# Side-chain swaps in a minibinder for bacterial RNA polymerase

The target, from bacterial RNA polymerase: MSNDFYTTSIVPHAGLIIKICRAYTDSQEDFEDFYQEACLQIWKSRDAFKEKSKWSTWIYRITLNVCLTLNKKNKRRGTNVEILHEESEKNTAFKDENLNLLYDAIKKLSETDRAVILLHLEENPHKEIATIIGTSPNNIAVRINRIKKQLKIILDGKIN

The starting binder: MSERFERLIAEVPGEIFGADDATIDAYIRRQAGDDAELETALRNYIRQYRRLFRLLRRLVLGLDDDQ

In silico complex, binder last:
Amino acid sequence: MSNDFYTTSIVPHAGLIIKICRAYTDSQEDFEDFYQEACLQIWKSRDAFKEKSKWSTWIYRITLNVCLTLNKKNKRRGTNVEILHEESEKNTAFKDENLNLLYDAIKKLSETDRAVILLHLEENPHKEIATIIGTSPNNIAVRINRIKKQLKIILDGKIN
Amino acid sequence: MSERFERLIAEVPGEIFGADDATIDAYIRRQAGDDAELETALRNYIRQYRRLFRLLRRLVLGLDDDQ
Repeated sequence: MSNDFYTTSIVPHAGLIIKICRAYTDSQEDFEDFYQEACLQIWKSRDAFKEKSKWSTWIYRITLNVCLTLNKKNKRRGTNVEILHEESEKNTAFKDENLNLLYDAIKKLSETDRAVILLHLEENPHKEIATIIGTSPNNIAVRINRIKKQLKIILDGKIN
Repeated sequence: MSERFERLIAEVPGEIFGADDATIDAYIRRQAGDDAELETALRNYIRQYRRLFRLLRRLVLGLDDDQ
């Protein structure tokens, strides 16, 4: 990947890429792999971008697809350990305990609902989220409302 | 560049995500120094996580996103 493209077109949006990759990984090693693969795929697909959406939306779509693809591959490689196991590597990812708890709550959502809430946090209109997810804006509105209630229940009594 | 960036984002203190803009700007300048690429990347990272941090607090406190 050339330094010019990375610096001019990816780096200004790195926070978005990181936010998505952390929602789909449990270790720093997997996070680094997902981030690097997302950057590679963004670069490989750069000529397919036709300005029908914002560049950040394009980056989001590619990053999300990478994370979903690699997450499925990871589940096939080995025994899927339940979320109940010790979180030995999560403390090295964030010093802020509330961020770790938020990501734990988000990871309890389905992979599709994770994508929906992450897009909502980016202040995307429901219509744009619906286009990215491949559903109707009414479906997105209903899902967001349900997801917020689920997250509030999961986080209730845990944040302080 | 990416190795240094990856270390810096892992070490951002949680209080920075809730701090005012002046505090965040000062933090970014301290960490990035004269490296403009690193400054841009760190600024985007912090801004993305400020949105997440604010929504977390609104969910916990029972506020809507539009409050």

All structures and binding effects described here come from computer predictions, not measurements.

## Glutamate in place of Tyr49

In the starting design, the first incumbent, Tyr49 of helix 4 rests against target Lys19, Phe94, Leu99 and Tyr103, hydrogen-bonding to the last. Would glutamate here tighten or loosen the grip?

Loosen it, the prediction says. The variant cannot be placed reliably on the target, so the cause stays open.

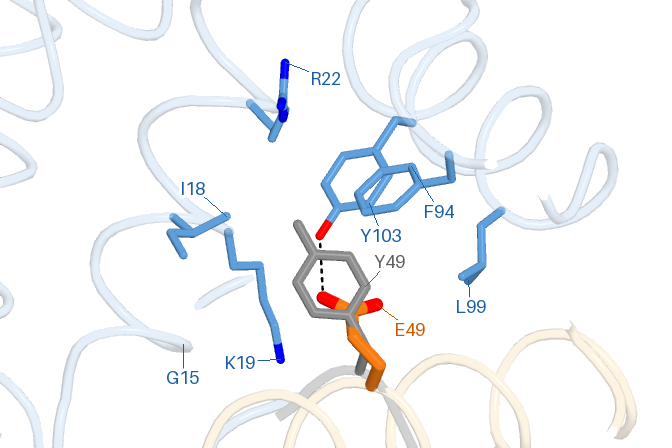
Glutamate (orange) in place of Tyr49 (gray), with target residues in blue, including Lys19, Arg22 and Tyr103. These views use one predicted model apiece and draw its polar contacts as dashes; a bond that most other predictions lack is treated as absent in the text.

## Alanine in place of Thr40, glutamate in place of Gln48

On binder helix 4, Thr40 touches target Pro12, while Gln48 lies against target Gly15 and Leu16 and hydrogen-bonds to Lys19. Which is expected to bind more tightly, this double swap or the incumbent?

Neither; they look equivalent, so the incumbent stays. Ala40 only grazes Pro12. Glu48 forms a salt bridge with Lys19 but sits near the target's negative Glu122, and binder Asp65 loses its bridge to target Lys148. Gains and losses may cancel.

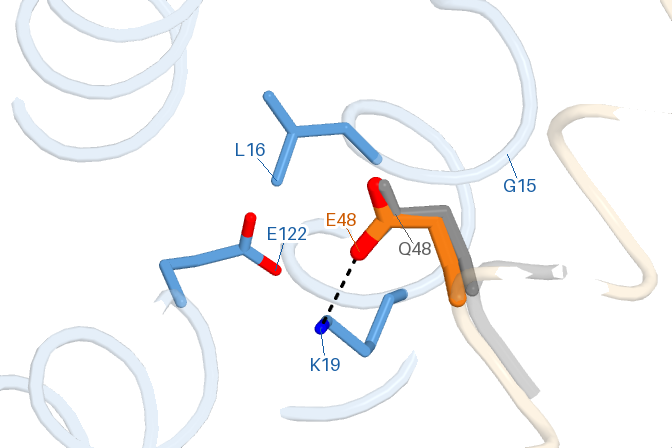
Glutamate in place of Gln48, with target Gly15, Leu16, Lys19 and Glu122.

## Valine in place of Leu52

Leu52, on binder helix 4, nestles among target Leu102, Tyr103 and Leu121. How does valine look for binding?

Poor; predicted binding deteriorates. No dependable structure emerges, though the shorter valine may fall short of these hydrophobic neighbours.

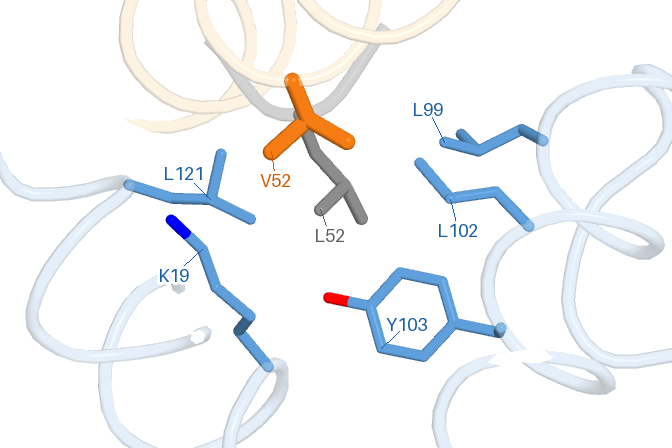
Valine in place of Leu52, with target Leu102, Tyr103 and Leu121.

## Glutamate in place of Ala10

Ala10, on binder helix 1, just brushes target Thr92 and Ala93. With glutamate there, how does the design compare with the incumbent?

It is predicted to bind worse. Its contacts are uncertain, but a larger side chain may be hard to fit beside this target loop.

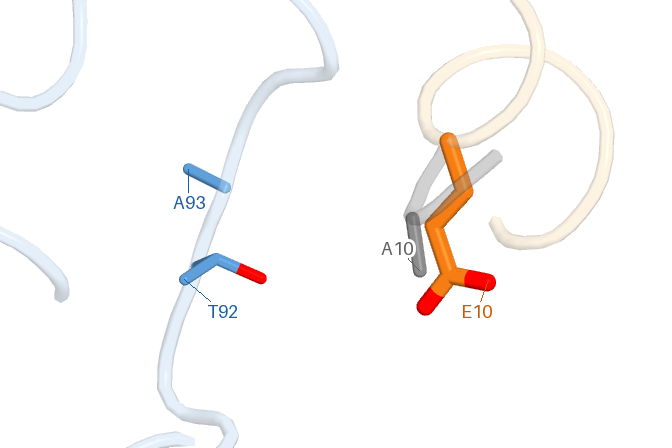
Glutamate in place of Ala10, with target Thr92 and Ala93.

## Glutamine in place of Asn44

Asn44, on binder helix 4, hydrogen-bonds to the target backbone at Pro12 and Gly15 and touches Pro12 and His13. Should glutamine here count as a gain for binding?

No, it is a predicted loss. The geometry is unresolved, though one extra methylene could push the amide out of register with that backbone.

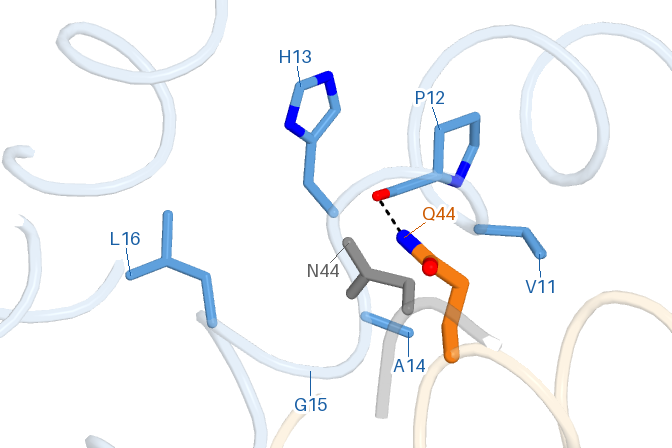
Glutamine in place of Asn44, with target Val11 through Leu16.

## Isoleucine in place of Ala10, arginine in place of Gln48

Binder Ala10 skims target Thr92 and Ala93, and binder Gln48 meets target Gly15, Leu16 and Lys19. Does swapping in isoleucine and arginine lose or gain affinity?

It loses predicted affinity. With two swaps and no trustworthy structure, the loss cannot be pinned on either.

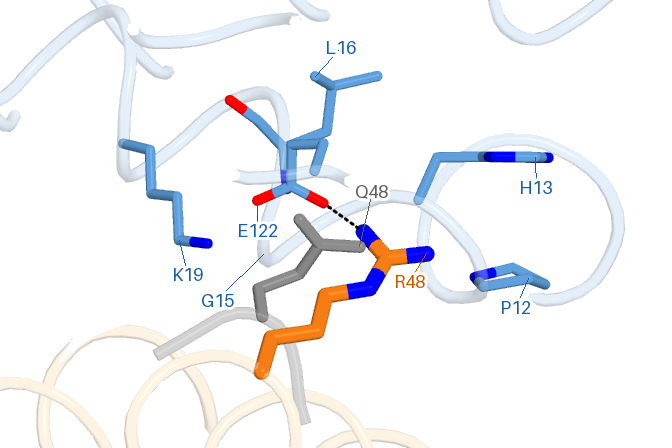
Arginine in place of Gln48, with target Gly15, Leu16, Lys19 and Glu122.

## Glutamate in place of Gln48, phenylalanine in place of Leu55

Binder Gln48 hydrogen-bonds to target Lys19, and Leu55, two turns along the same helix, leans on target Leu121. Would these swaps tighten or loosen the modelled grip?

Likely neither, and the starting design remains the incumbent. The new contacts are too uncertain to explain why.

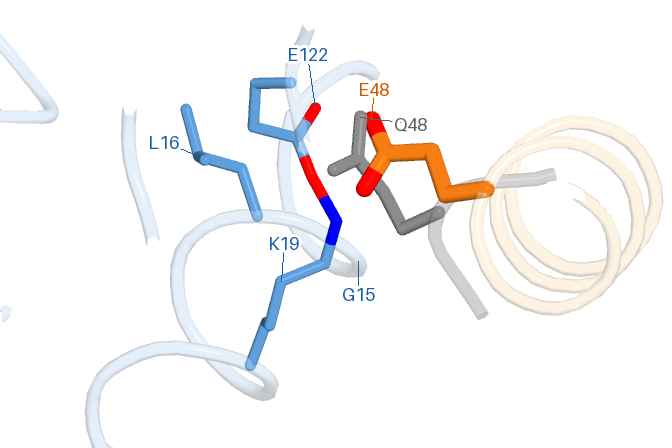
Glutamate in place of Gln48, with target Gly15, Leu16, Lys19 and Glu122.

## Arginine in place of Glu6

Glu6, on binder helix 1, lies close to the target's Glu32. Which binds more tightly, the arginine variant or the incumbent?

The arginine variant, by a wide predicted margin, and it becomes the incumbent. Arg6 lies against Glu32 and forms a salt bridge with it. Turning a repulsion between like charges into an attraction probably accounts for the gain.

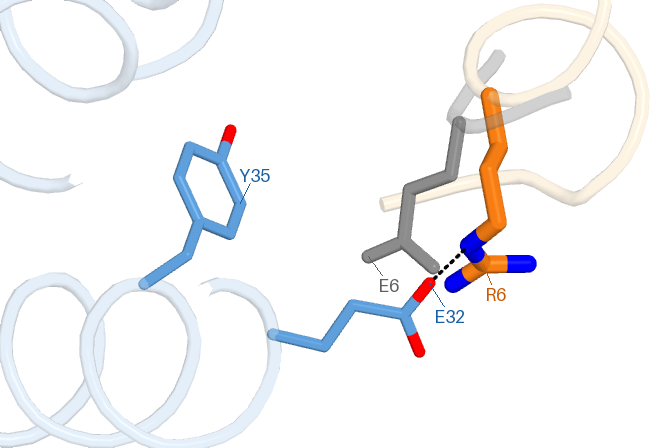
Arginine in place of Glu6, with target Glu32 and Tyr35.

## Glutamate in place of Tyr49, alongside Arg6

In this incumbent, Tyr49 contacts target Lys19, Phe94 and Tyr103. How does glutamate look here?

Promising: predicted binding improves, and the swap is carried forward. Glu49 forms a salt bridge with target Arg22 and both touches and hydrogen-bonds to Tyr103, while binder Ile9 gains contact with target Ile18 and Phe94. The same swap hurts the starting design, so perhaps Arg6 must settle the binder before this charge pair can pay off.

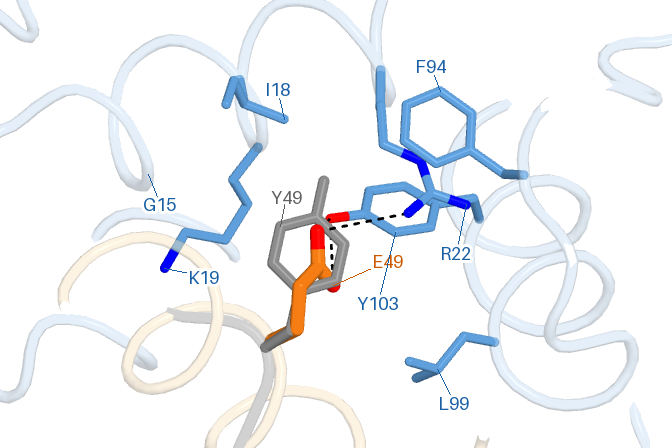
Glutamate in place of Tyr49, with target Lys19, Arg22, Phe94 and Tyr103.

## Glutamate in place of Ala10, alongside Arg6 and Glu49

Binder Ala10 now sits against target Ala93 and shares a backbone hydrogen bond with target Lys95. How does the glutamate design compare with the incumbent?

It binds worse in the prediction. Glu10 only skirts target Gln28 and Ala93 through Lys95, and the backbone bond disappears. Binder Ile9 and Leu56 lose target Phe94 and Leu102, respectively. Despite new contacts elsewhere, the larger residue seems to disturb the fit at this loop.

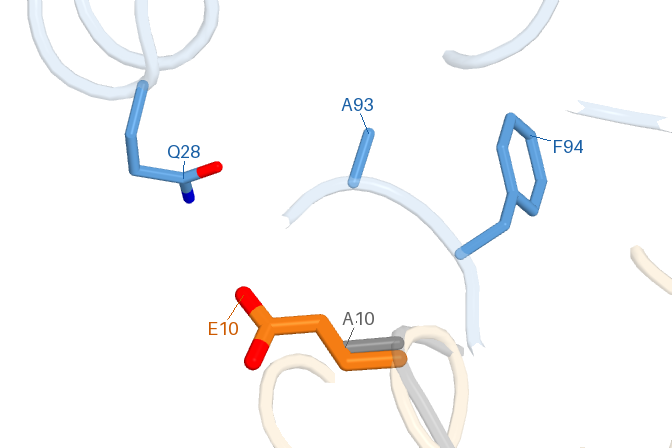
Glutamate in place of Ala10, with target Gln28, Ala93 and Phe94.

## Methionine in place of Ala41

Ala41, on binder helix 4, hardly reaches target Val11 and Ala14. Is methionine here a gain-of-binding swap?

No, computed binding falls. Met41 makes fuller contact with both and binder Val60 reaches target Leu155, but binder Phe5 loses Ala14. Methionine may crowd its neighbour, though the contacts give no clear explanation.

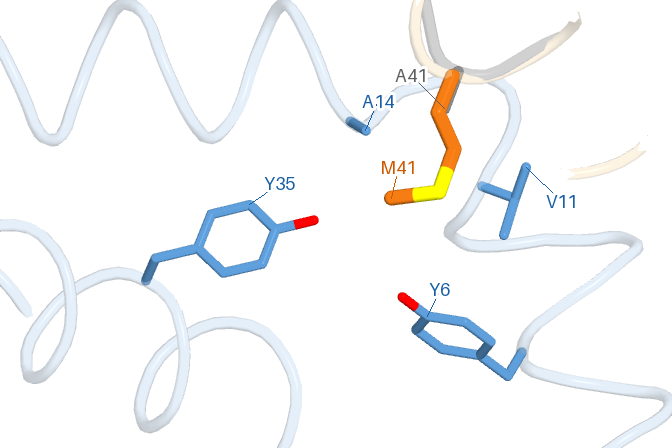
Methionine in place of Ala41, with target Tyr6, Val11, Ala14 and Tyr35.

## Serine in place of Asn44, tyrosine in place of Leu56

Binder Asn44 touches target Pro12 and His13 and bonds to the backbone of Pro12, Ala14, Gly15 and Leu16. Further along helix 4, Leu56 meets target Asn98, Leu102 and Ile159. Does this pair of swaps lose or gain affinity?

It gains predicted affinity, and both join the incumbent. Ser44 keeps the backbone bonds to Pro12, Ala14 and Gly15. Tyr56 gives up Ile159 but holds Asn98 and Leu102, adding a hydrogen bond to Asn98, while binder Leu59 and Val60 reach target Leu155. Either swap, or both, could be seating the helix better.

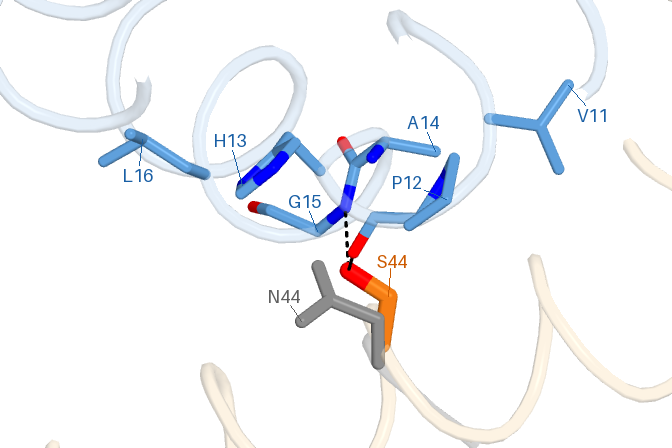
Serine in place of Asn44, with target Val11 through Leu16.

## Tyrosine in place of Leu52

Binder Leu52 is surrounded by target Lys19, Leu102, Tyr103 and Leu121. Would tyrosine tighten or loosen the grip?

Loosen it greatly, by prediction. Tyr52 keeps those neighbours and adds target Ile106 and Leu118, while binder Ala10 loses target Ala93. The contacts alone do not explain so large a drop; possibly the bulky ring and its polar hydroxyl fit this mostly hydrophobic pocket badly.

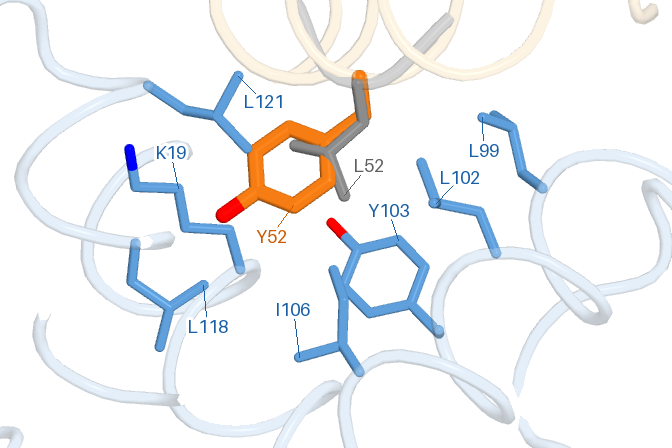
Tyrosine in place of Leu52, with target Leu102, Tyr103, Ile106, Leu118 and Leu121.

## Asparagine in place of Gln48

Binder Gln48 touches target Gly15 and Leu16 and hydrogen-bonds to Lys19 and Glu122. Which binds more tightly, the asparagine variant or the incumbent?

Neither, as modelled, so glutamine stays. Asn48 retains only Gly15 and the Lys19 bond, and binder Tyr56 picks up target Leu155. Glutamine's extra reach appears to matter little.

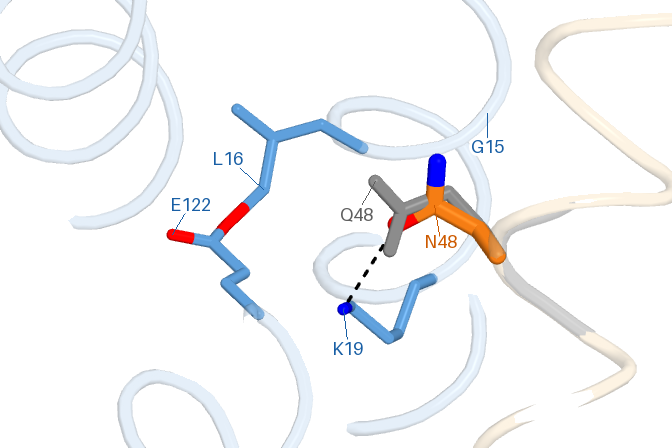
Asparagine in place of Gln48, with target Gly15, Leu16, Lys19 and Glu122.

## Glutamate in place of Gln48

The neutral amide of binder Gln48 links the target's oppositely charged Lys19 and Glu122. How does glutamate look as a single swap?

Unremarkable, with predicted binding about unchanged, and it is not kept. Glu48 forms a salt bridge with Lys19, but repulsion from Glu122 plausibly offsets it.

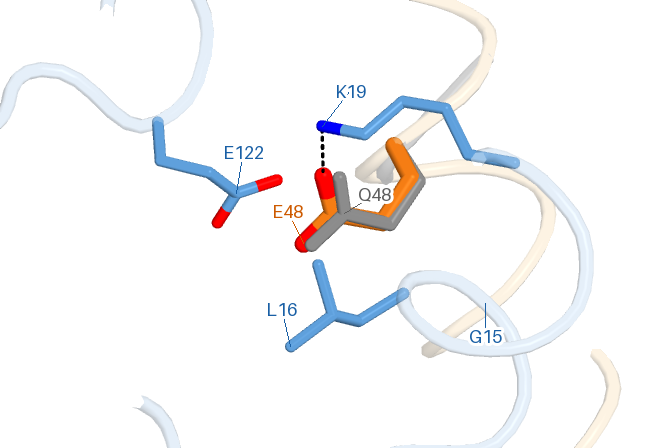
Glutamate in place of Gln48, with target Gly15, Leu16, Lys19 and Glu122.

## Tryptophan in place of Ala10, phenylalanine in place of Thr40

Binder Ala10 meets target Ala93 and the Lys95 backbone, while binder Thr40 rests on target Val11 and Pro12. With both aromatics swapped in, how does the design compare with the incumbent?

It is expected to bind far worse. Trp10 keeps alanine's contacts and adds target Gln28, Phe31 and Phe94, but Phe40 merely grazes Val11. Binder Met1 loses target Ile18 and Phe31, and binder Ile9 loses Phe94. Tryptophan may displace these neighbours, although either swap could be responsible.

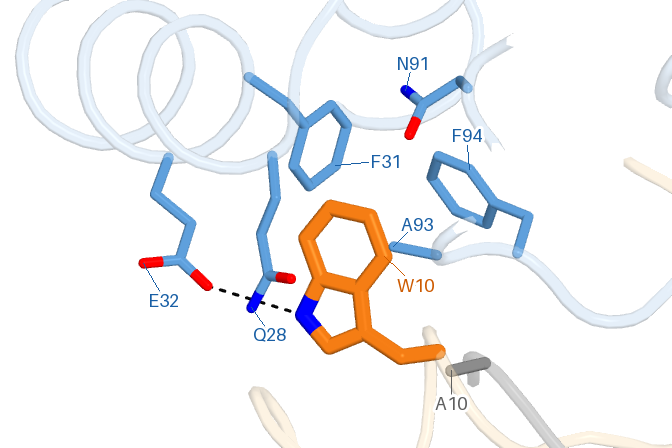
Tryptophan in place of Ala10, with target Gln28, Phe31, Ala93 and Phe94.

## Glutamine in place of Glu49

Binder Glu49 forms a salt bridge with target Arg22 and a hydrogen bond with target Tyr103. Should glutamine be considered a gain for binding?

No, the predicted effect is neutral, and glutamate stays. Gln49 hydrogen-bonds to both partners and touches target Leu99, suggesting that polar bonding matters more here than charge itself.

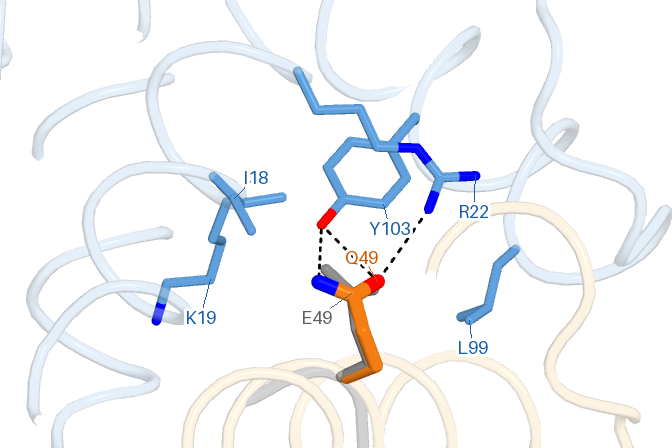
Glutamine in place of Glu49, with target Arg22, Leu99 and Tyr103.

## Tryptophan in place of Glu49

Binder Glu49 still links target Arg22 and Tyr103. Does the tryptophan variant lose or gain affinity relative to the incumbent?

It loses a great deal of predicted affinity. Trp49 presses against target Ile18, Lys19, Phe94 and Tyr103 but makes neither polar bond. Binder Ile9 and Tyr45 lose Phe94, and binder Ala10 loses target Ala93, so the large ring may be prying that loop away.

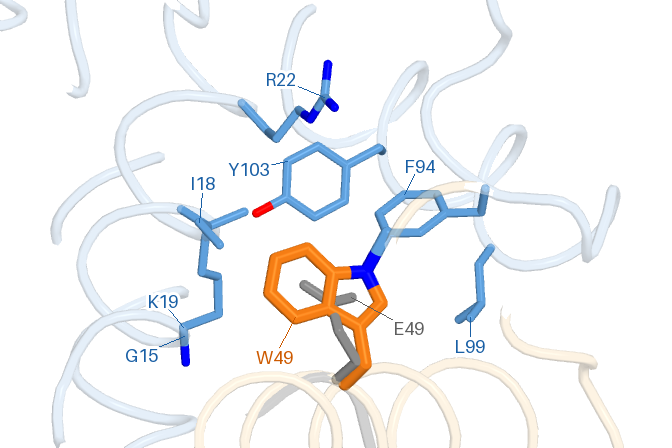
Tryptophan in place of Glu49, with target Ile18, Lys19, Arg22, Phe94 and Tyr103.

## What the target wants from a binder

The best design has arginine in place of Glu6, serine in place of Asn44, glutamate in place of Tyr49 and tyrosine in place of Leu56. It is predicted to bind far better than the start, with a confidently modelled interface.

Its sequence: MSERFRRLIAEVPGEIFGADDATIDAYIRRQAGDDAELETALRSYIRQERRLFRLYRRLVLGLDDDQ

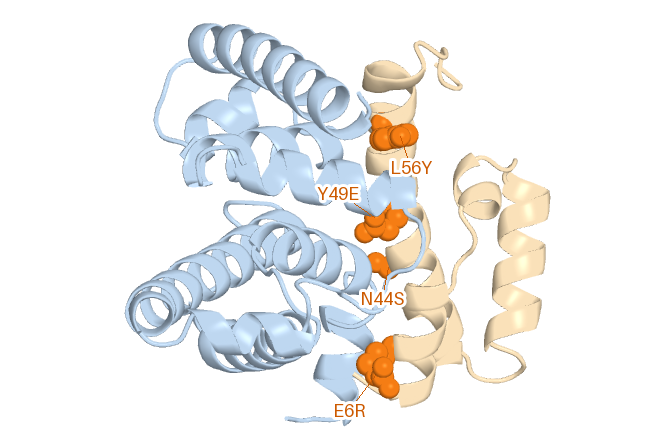
The final complex, with the target pale blue, the binder pale orange and the side chains that differ from the start as orange spheres.

On binder helix 1, the predictions favor arginine at position 6, opposite target Glu32, and a small alanine at 10, beside the target loop from Ala93 to Lys95. The binder's Phe5 and Ile9, never varied, supply hydrophobic contact around target Ile18.

On helix 4, with Arg6 present, they favor glutamate or glutamine at 49 to bond with target Arg22 and Tyr103. Leucine at 52 outperforms both valine and tyrosine, and binder Leu55, Leu59 and Val60 continue that hydrophobic face. Serine at 44, bonding to the target backbone, and tyrosine at 56, bonding to target Asn98, are supported only as a pair. Position 48 accepts glutamine, asparagine or glutamate.

The predictions disfavor a negative charge at binder position 6, larger residues at 10, methionine at 41, glutamine at 44 and tryptophan at 49. Bulk deserves particular caution: in several designs a bigger side chain touches more of the target while other binder residues lose contact and predicted binding falls.